Engineer: The target is an SCP2 domain-containing protein from Halothiobacillus: MELFGTEWMNAYQQQWNGAPEVAGALANSGFSTTIGVGFPEDPEPKAYVRVEQGMIVYAGAYDGSELHWDMRATPEQWEKWQDSPPGMVGLGSAVALGRLKFFAGDYATMIKNPALAGPFVKSFGLMGKVTA

The starting minibinder is: NNEIRRKIIEIIVRIIERYRRRAERVTDPEEAEEAEEMGEIMAFILLELIRDGEEVDEDDLEEAEELEEVVEEFD

This is the structural model for those sequences.
């Protein structure tokens, strides 16, 4: 299954929407946003998700939509996280070391919001369930 | 486990201090803002480790140690 491809993104959407620690927690705060994912060498993200009230309502190829968050890491780094999900320490270190880059949004805004920090970190753990 | 968590907490406390010192010493406003922001990020991570028992493992410890090594070069 290709990382961030159509099949991958559909499976990720199912994992997110079925995870009370992510979708459920974000629904409590009414969290709605758009999140792109991709690689640092590319001008645009590979894919994105649209979140409405904590649930992913679209997951697929990037279509030019405005993004509130746009996260980039190397394919090798994304594969690493799929095999060994990062925690809050790991993601914070990755940002500090430049292994996770935000082309839109920023890590500080996310982690300073107690309603977002936990679900955001746990959303990275869902990637491992896509490939499992 | 409690020992890994304690080690990470100690490392993060030192990392926070290194970012605080960097923000005070650098003259470039963008670098100072970055150092302040990273210090705040690490402080929130520290609070989550202390408060809610965020699970940690050897990989988290390794990443904290790697970051500490980098920030020690600020001096």
């Amino acid at each position: 299954m290709e990382l961030f491809g159509t099949e991958w993104m559909n499976a990720y959407q199912q994992q997110w929407n079925g995870a009370p620690e992510v979708a459920g927690a974000l629904a409590n705060s009414g969290f709605s946003t758009t999140i792109g994912v991709g690689f640092p060498e590319d001008p645009e993200p590979k894919a994105y998700v649209r979140v409405e009230q904590g649930m992913i309502v679209y997951a697929g190829a990037y279509d030019g939509s405005e993004l509130h968050w746009d996260m980039r890491a190397t394919p090798e780094q994304w594969e690493k996280w799929q095999d060994s999900p990062p925690g809050m320490v790991g993601l914070g270190s990755a940002v500090a070391l430049g292994r996770l880059k935000f082309f839109a949004g920023d890590y500080a805004t996310m982690i300073k919001n107690p309603a977002l920090a936990g679900p955001f970190v746990k959303s990275f753990g869902l990637m491992g369930k896509v490939t499992a | 486990n409690n020992e890994i968590r304690r080690k990470i907490i100690e490392i993060i406390v030192r990392i926070i201090e290194r970012y605080r010192r960097r923000a005070e010493r650098v003259t470039d406003p963008e670098e100072a803002e970055e150092a302040e922001e990273m210090g705040e990020i690490m402080a929130f991570i520290l609070l989550e480790l202390i408060r809610d028992g965020e699970e940690v493992d050897e990989d988290d410890l390794e990443e904290a140690e790697e970051l500490e090594e980098v920030v020690e070069e600020f001096d």

Analyst: All structures and binding outcomes here are computational predictions, and none has been measured.

Engineer: Is E54D/L67N in the binder likely to hurt the interaction with the target?

Analyst: Yes, it likely hurts badly. In the starting design, the binder's loop residue Glu54 rests against target Met88, and Leu67 in helix 3 covers target Ser93, Ala96 and Leu97. The variant has no reliable pose. A polar asparagine may suit that largely nonpolar patch poorly, and aspartate has less reach, but either substitution could be responsible.

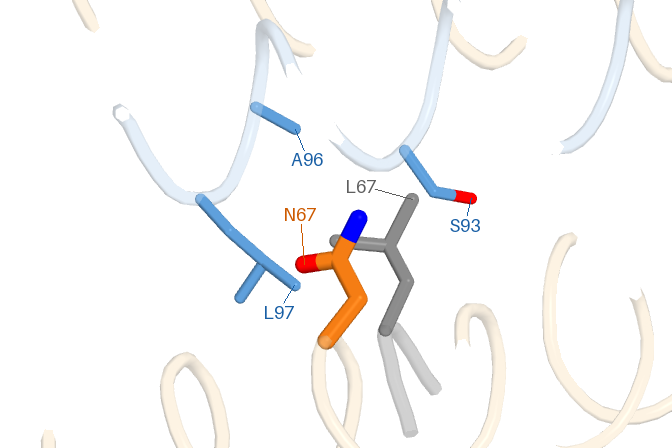
L67N near target Ser93, Ala96 and Leu97, with the old side chain gray, the new one orange and target residues blue. These views use one predicted model apiece and draw its polar contacts as dashes; some don't hold up in repeat predictions, and the text doesn't count them.

Engineer: Is E37K/M42Y/V70W harmful or helpful?

Analyst: Harmful, by prediction. In helix 2, Lys37 removes a like-charge clash with target Asp106 but loses contact with Ala108. Tyr42 hydrogen-bonds to target Gly92 and Ser93, which methionine only grazed, and Trp70 keeps valine's contact with Leu97. However, binder Ile8 and Leu49 leave target Val89, so the added bulk may shift the fit.

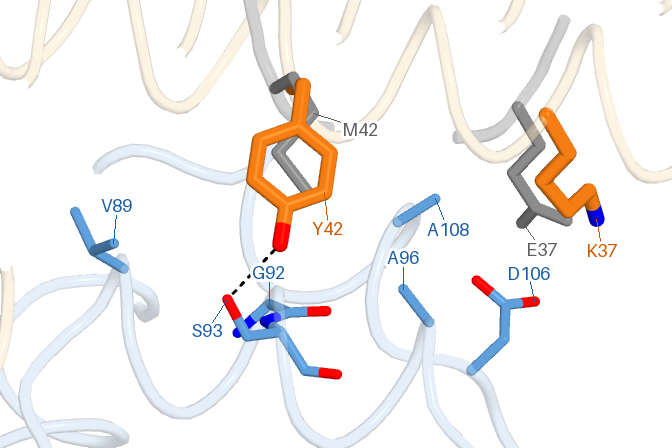
M42Y and E37K with target Gly92, Ser93, Asp106 and Ala108.

Engineer: Were the binder to carry E63W/E66I, how would it fare against the incumbent, our best design so far?

Analyst: Likely worse. In helix 3, Glu63 touches target Gly90, while Trp63 spreads across a much wider surface, including Ser93, Leu97 and Arg99. Ile66 still meets target Leu97 but cannot form glutamate's salt bridge to Arg99. The extra packing may not repay the loss of acidic groups near that arginine.

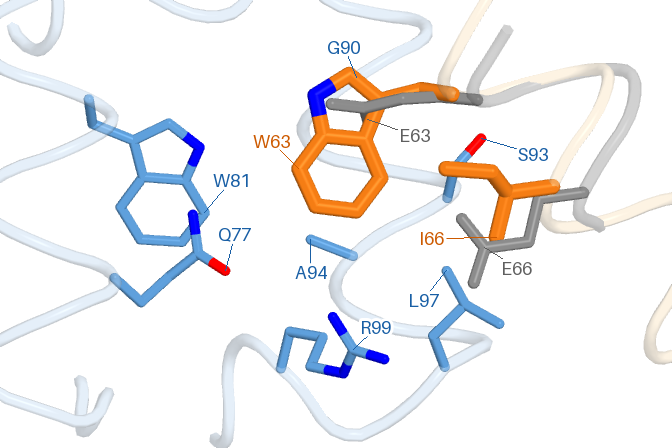
E63W and E66I with target Gly90, Ser93, Leu97 and Arg99.

Engineer: Does I45V/E66D disrupt the binder's association with the target?

Analyst: Yes, it is predicted to weaken. Ile45 in helix 2 reaches target Met88, Val89 and Ile111, whereas valine keeps only Val89. Asp66 preserves the bridge to target Arg99 but loses Leu97. Both side chains are shorter, and the thinner packing may explain the decline, even though binder Glu54 picks up target Gly87.

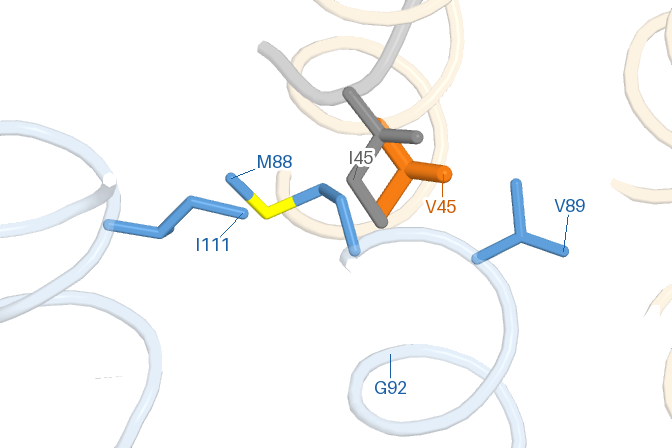
I45V with target Met88, Val89 and Ile111.

Engineer: Would M38N/I45V/D59E hurt the interaction?

Analyst: No, it should actually help, and this becomes the incumbent. Asn38 in helix 2 keeps methionine's contact with target Ala96, and Glu59 in helix 3 keeps aspartate's hydrogen bond to target Ser84. Val45 now holds both Met88 and Val89, so valine is workable there. These similar contacts do not explain the gain.

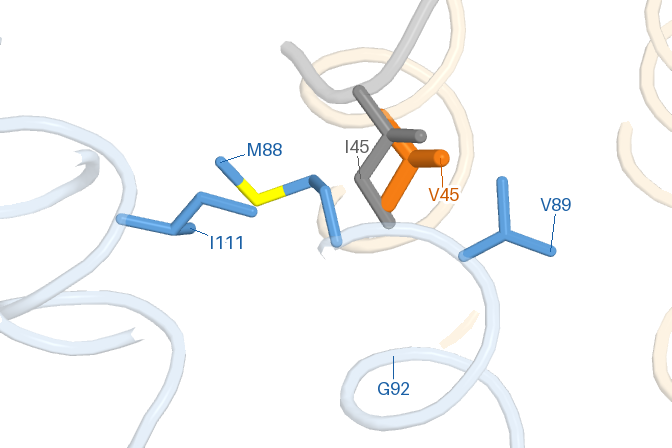
I45V with target Met88, Val89, Gly92 and Ile111.

Engineer: Does F44H/E66P/L67A help or harm?

Analyst: It is expected to do severe harm. The incumbent's Phe44 lies against target Ile111 and Lys112, Glu66 pairs with Arg99, and Leu67 covers the patch around Ala96. No dependable pose emerges for the variant. Proline removes a charge and can distort helix 3, while alanine offers little packing, though this step cannot apportion blame.

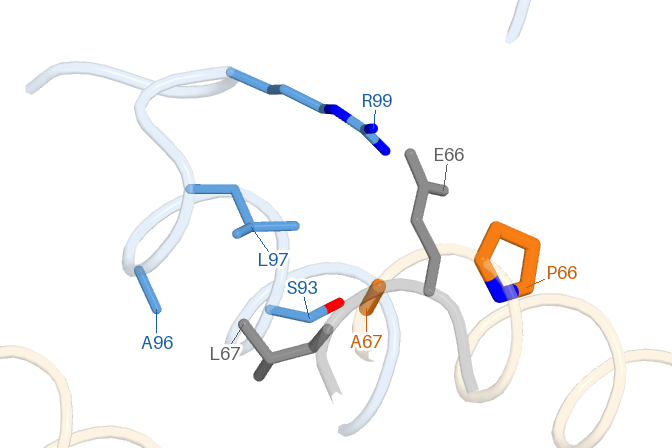
L67A and E66P with target Ser93, Ala96, Leu97 and Arg99.

Engineer: How would a binder with N38S/E40M compare with the incumbent?

Analyst: It is predicted to bind less well. Ser38 only brushes target Ala96, where asparagine made firm contact. Met40 in helix 2 still lies along target Lys112 but loses glutamate's salt bridge. Binder Ile41 and Met42 gain target Gly92 while Ile8 leaves Val89. The missing charge pair is a plausible cost.

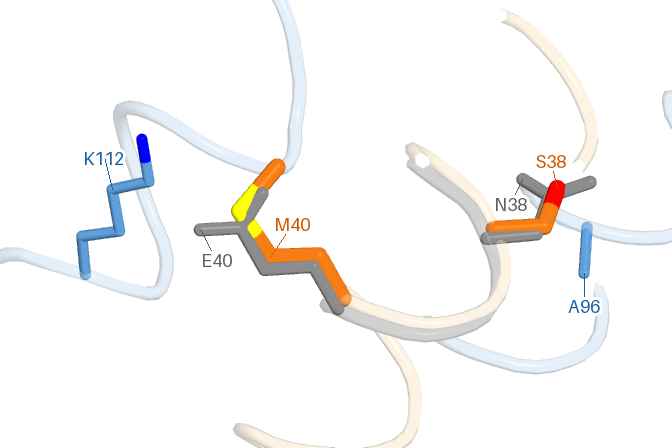
E40M and N38S with target Ala96 and Lys112.

Engineer: Does Y19A/E63Q disrupt association?

Analyst: Yes, severely in the prediction, with no trustworthy pose left. Tyr19 in helix 1 only skims target Ala96, and Glu63 sits at the edge of target Lys80, Gly90 and Ser93. Such light contacts hardly explain the result. Tyrosine might support the binder's fold, or the negative charge might matter near Lys80.

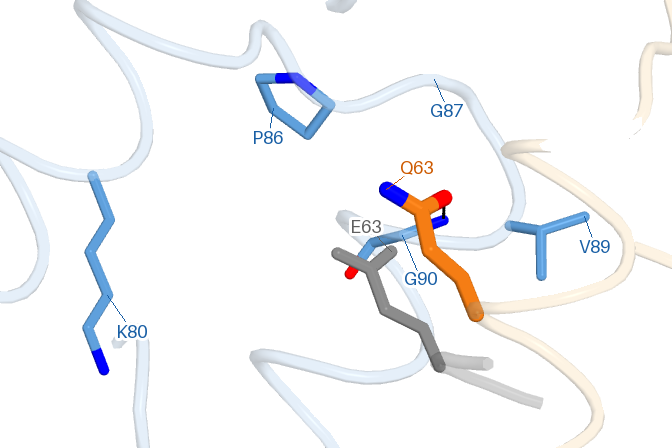
E63Q with target Lys80, Val89 and Gly90.

Engineer: Is E40R/L67T predicted to weaken the interaction?

Analyst: Yes, it likely does. Arg40 puts a positive charge where glutamate paired with target Lys112, and the contact disappears. Thr67 hydrogen-bonds to target Ser93 and retains Leu97, but gives up Ala96. Binder Ile41 also shifts from target Ala108 toward Gly92 and Val95. The new hydrogen bond seems insufficient compensation.

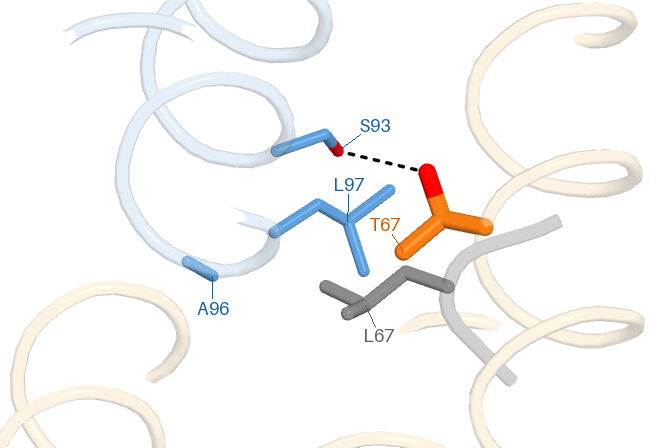
L67T with target Ser93, Ala96 and Leu97.

Engineer: Is I41F/E54I/E63L helpful or harmful?

Analyst: Very harmful, according to the model, which cannot place the variant with confidence. Ile41 in helix 2 fits against target Tyr107 and Ala108, where phenylalanine may be too bulky. Isoleucine cannot reproduce Glu54's side-chain hydrogen bond to the target's Met88 backbone, and Leu63 removes the acid near Lys80. Any of these could contribute.

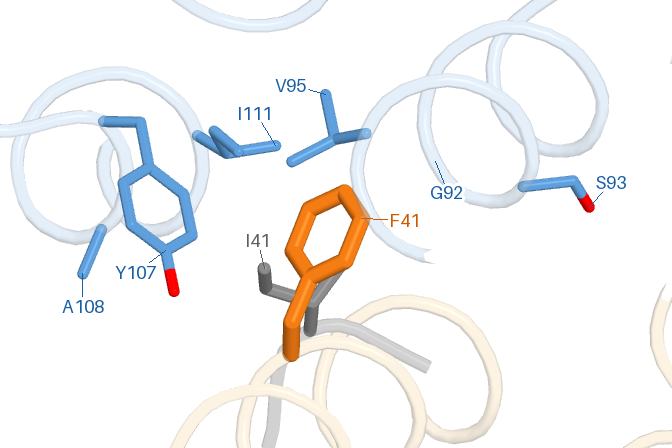
I41F with target Val95, Tyr107, Ala108 and Ile111.

Engineer: With E24R/A64L, how would the binder fare?

Analyst: Likely better, so both are carried forward. Position 24 in helix 1 has no lasting target contact with either residue. In helix 3, Leu64 settles against target Val89, which alanine scarcely reached, and that nonpolar filling may drive the gain. Binder Glu59 adds a salt bridge to target Lys80 and Glu63 a hydrogen bond to Ser93, although Ile8, Leu67 and Val70 lose some packing.

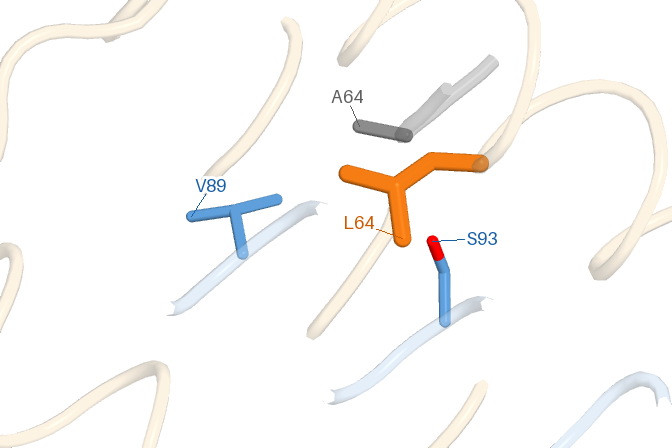
A64L with target Val89 and Ser93.

Engineer: Does V13Q/P29G/E73A disrupt association?

Analyst: No, predicted association is essentially unaffected, and the incumbent stays. These positions lie in helices 1, 2 and 3 respectively, and none engages the target consistently before or after, which probably explains the tolerance.

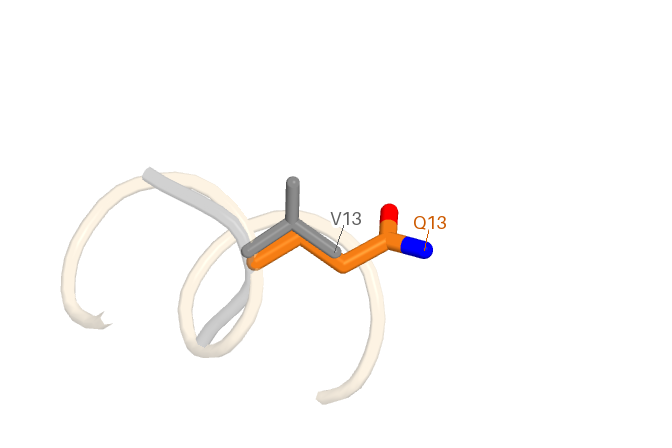
V13Q, with no target residue near enough to be drawn.

Engineer: Should I expect E40Y/E59V/D60T to hurt the interaction?

Analyst: Yes, it probably hurts. Tyr40 loses glutamate's bridge to target Lys112, and Val59 loses both the bridge to Lys80 and the hydrogen bond to Ser84. Thr60 touches target Val89 as aspartate did. Binder Glu54 gains contacts with target Gly87 and the Val89 backbone, but these seem not to offset the lost charge pairs.

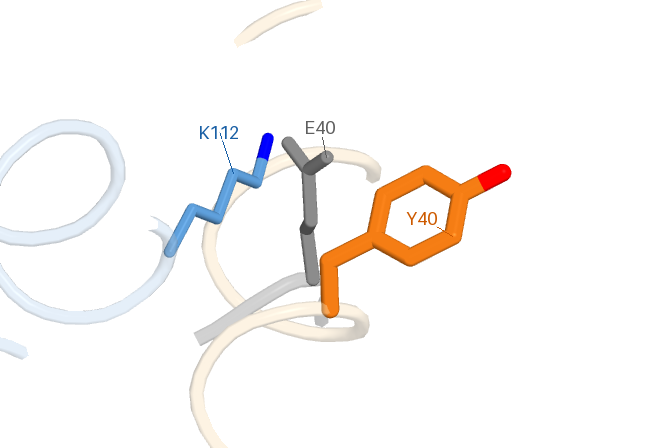
E40Y with target Lys112.

Engineer: Is E37S/L49V/E63D harmful or helpful?

Analyst: Helpful, by prediction, and it becomes the incumbent. Ser37 removes the negative charge beside target Asp106 and just touches Ala108. Val49 in helix 2 grazes target Val89, as leucine did. Asp63 exchanges glutamate's links to target Lys80 and Ser93 for a salt bridge with Arg99. Better charge matching is a reasonable explanation, though no substitution is isolated.

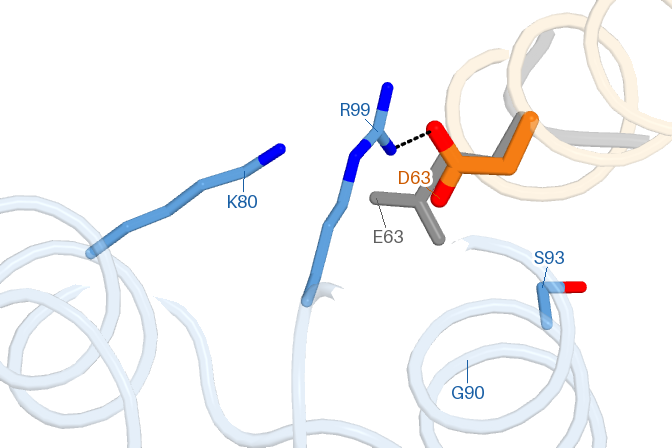
E63D with target Lys80, Ser93 and Arg99.

Engineer: Were the binder to carry F44H/D52N, where would it stand?

Analyst: Likely on par with the incumbent, which is kept. His44 in helix 2 meets target Ile111 and Lys112 just as phenylalanine does, and loop position 52 stays clear of the target. A more polar ring seems acceptable here, which points toward E66P or L67A in the earlier step containing F44H.

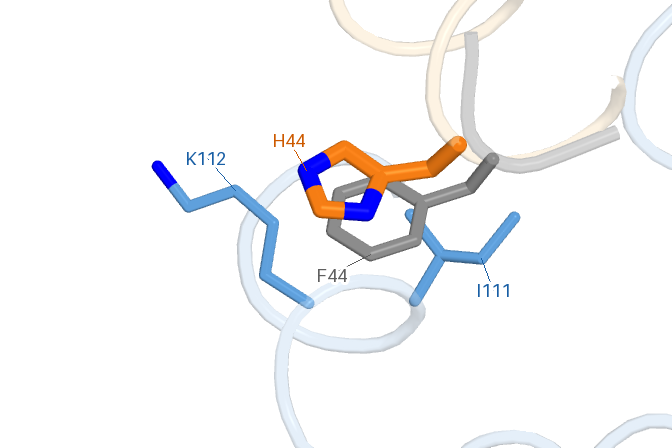
F44H with target Ile111 and Lys112.

Engineer: Does E48K/D60W disrupt association?

Analyst: Yes, the predicted disruption is large. Lys48 in helix 2 still touches target Met88, and Trp60 still touches Val89. The losses appear elsewhere: binder Glu54 releases Met88 and Glu59 loses its bridge to Lys80, while Val70 regains Leu97. The bulky ring or the charge reversal may displace these neighboring anchors.

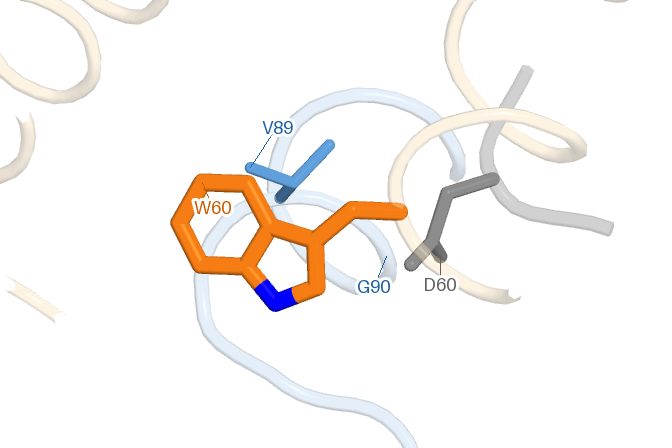
D60W with target Val89 and Gly90.

Engineer: Would V26T/E30D/F44H hurt the interaction?

Analyst: No, it probably stays the same, so nothing is adopted. Loop position 26 and position 30 in helix 2 make no persistent target contact. His44 keeps target Ile111 and trades Lys112 for Met88, again suggesting that either ring can occupy this spot.

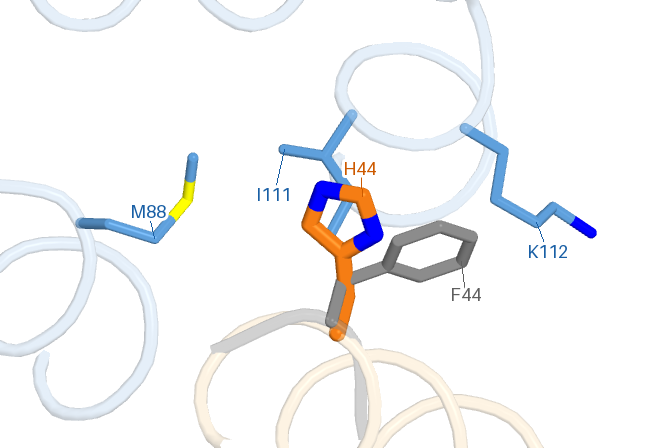
F44H with target Met88, Ile111 and Lys112.

Engineer: Does V45F/E48I/E54L do harm or good?

Analyst: Great harm is predicted, and the pose becomes uncertain. The incumbent's Val45, Glu48 and Glu54 all contact target Met88. Phenylalanine may overfill valine's space, Ile48 removes a charge, and Leu54 cannot make the hydrogen bond to Met88's backbone. Greater hydrophobicity alone does not appear to suit this site.

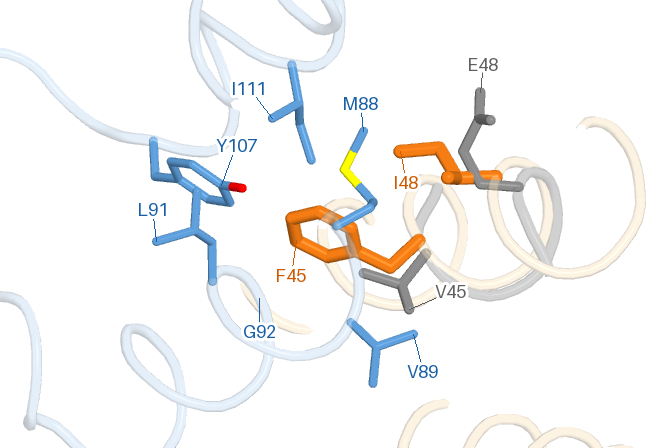
V45F and E48I laid onto the earlier design's pose, with target Met88, Val89 and Ile111.

Engineer: How would F44H/E69R fare relative to the incumbent?

Analyst: Likely about level, and the incumbent remains. His44 preserves phenylalanine's contacts with target Ile111 and Lys112. Position 69 in helix 3 does not engage the target with either charge, which may be why the reversal is tolerated.

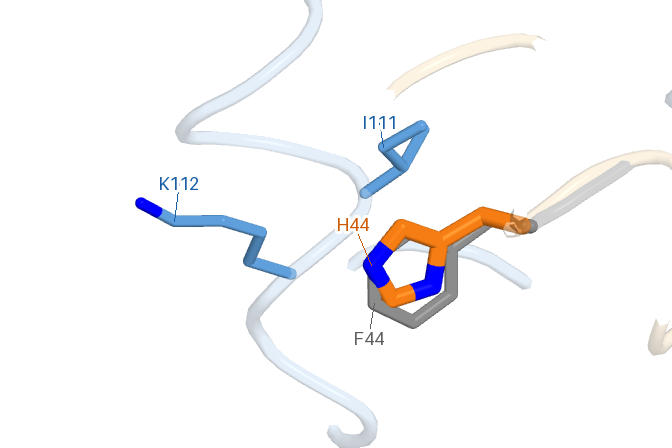
F44H beside target Ile111 and Lys112.

Engineer: Which design comes out best overall?

Analyst: The one carrying E24R/E37S/M38N/I45V/L49V/D59E/E63D/A64L. It is predicted to bind far better than the start, with a confidently modelled interface. Its sequence is: NNEIRRKIIEIIVRIIERYRRRARRVTDPEEAEEAESNGEIMAFVLLEVIRDGEEVDEEDLEDLEELEEVVEEFD

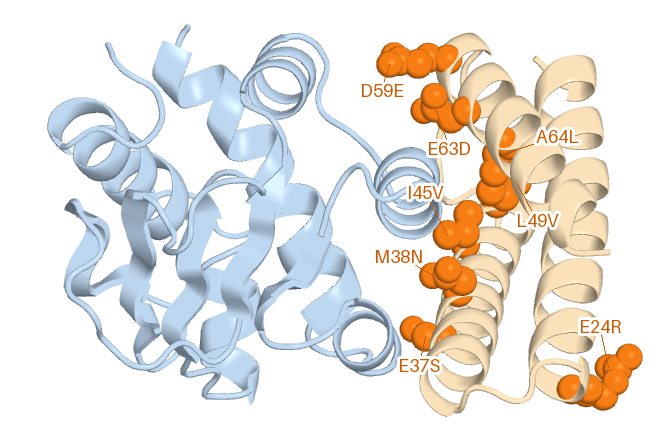
The final complex, with the target pale blue, the binder pale orange and side chains that differ from the start as orange spheres.

Engineer: What does this target want from a binder?

Analyst: The predictions favor moderately sized nonpolar side chains at the center, mainly from helices 2 and 3. Binder Ile41 meets target Tyr107, Ala108 and Ile111, Val45 meets Met88 and Val89, Leu64 meets Val89, and Leu67 covers Ala96 and Leu97. Position 44 accepts phenylalanine or histidine against target Ile111.

Around these, they favor acids facing the target's basic residues: Glu40 for Lys112, Glu59 for Lys80, and Asp63 and Glu66 for Arg99. Binder Glu54 supplies a hydrogen bond to the target's Met88 backbone, and every variant replacing it fares much worse. A small neutral residue at binder position 37 seems to suit the neighborhood of target Asp106.

The predictions argue against removing those acids, shrinking Leu67, putting proline at 66, or placing large aromatics at 41, 45, 60 or 63. Since the substitutions come in groups, these are patterns rather than isolated effects.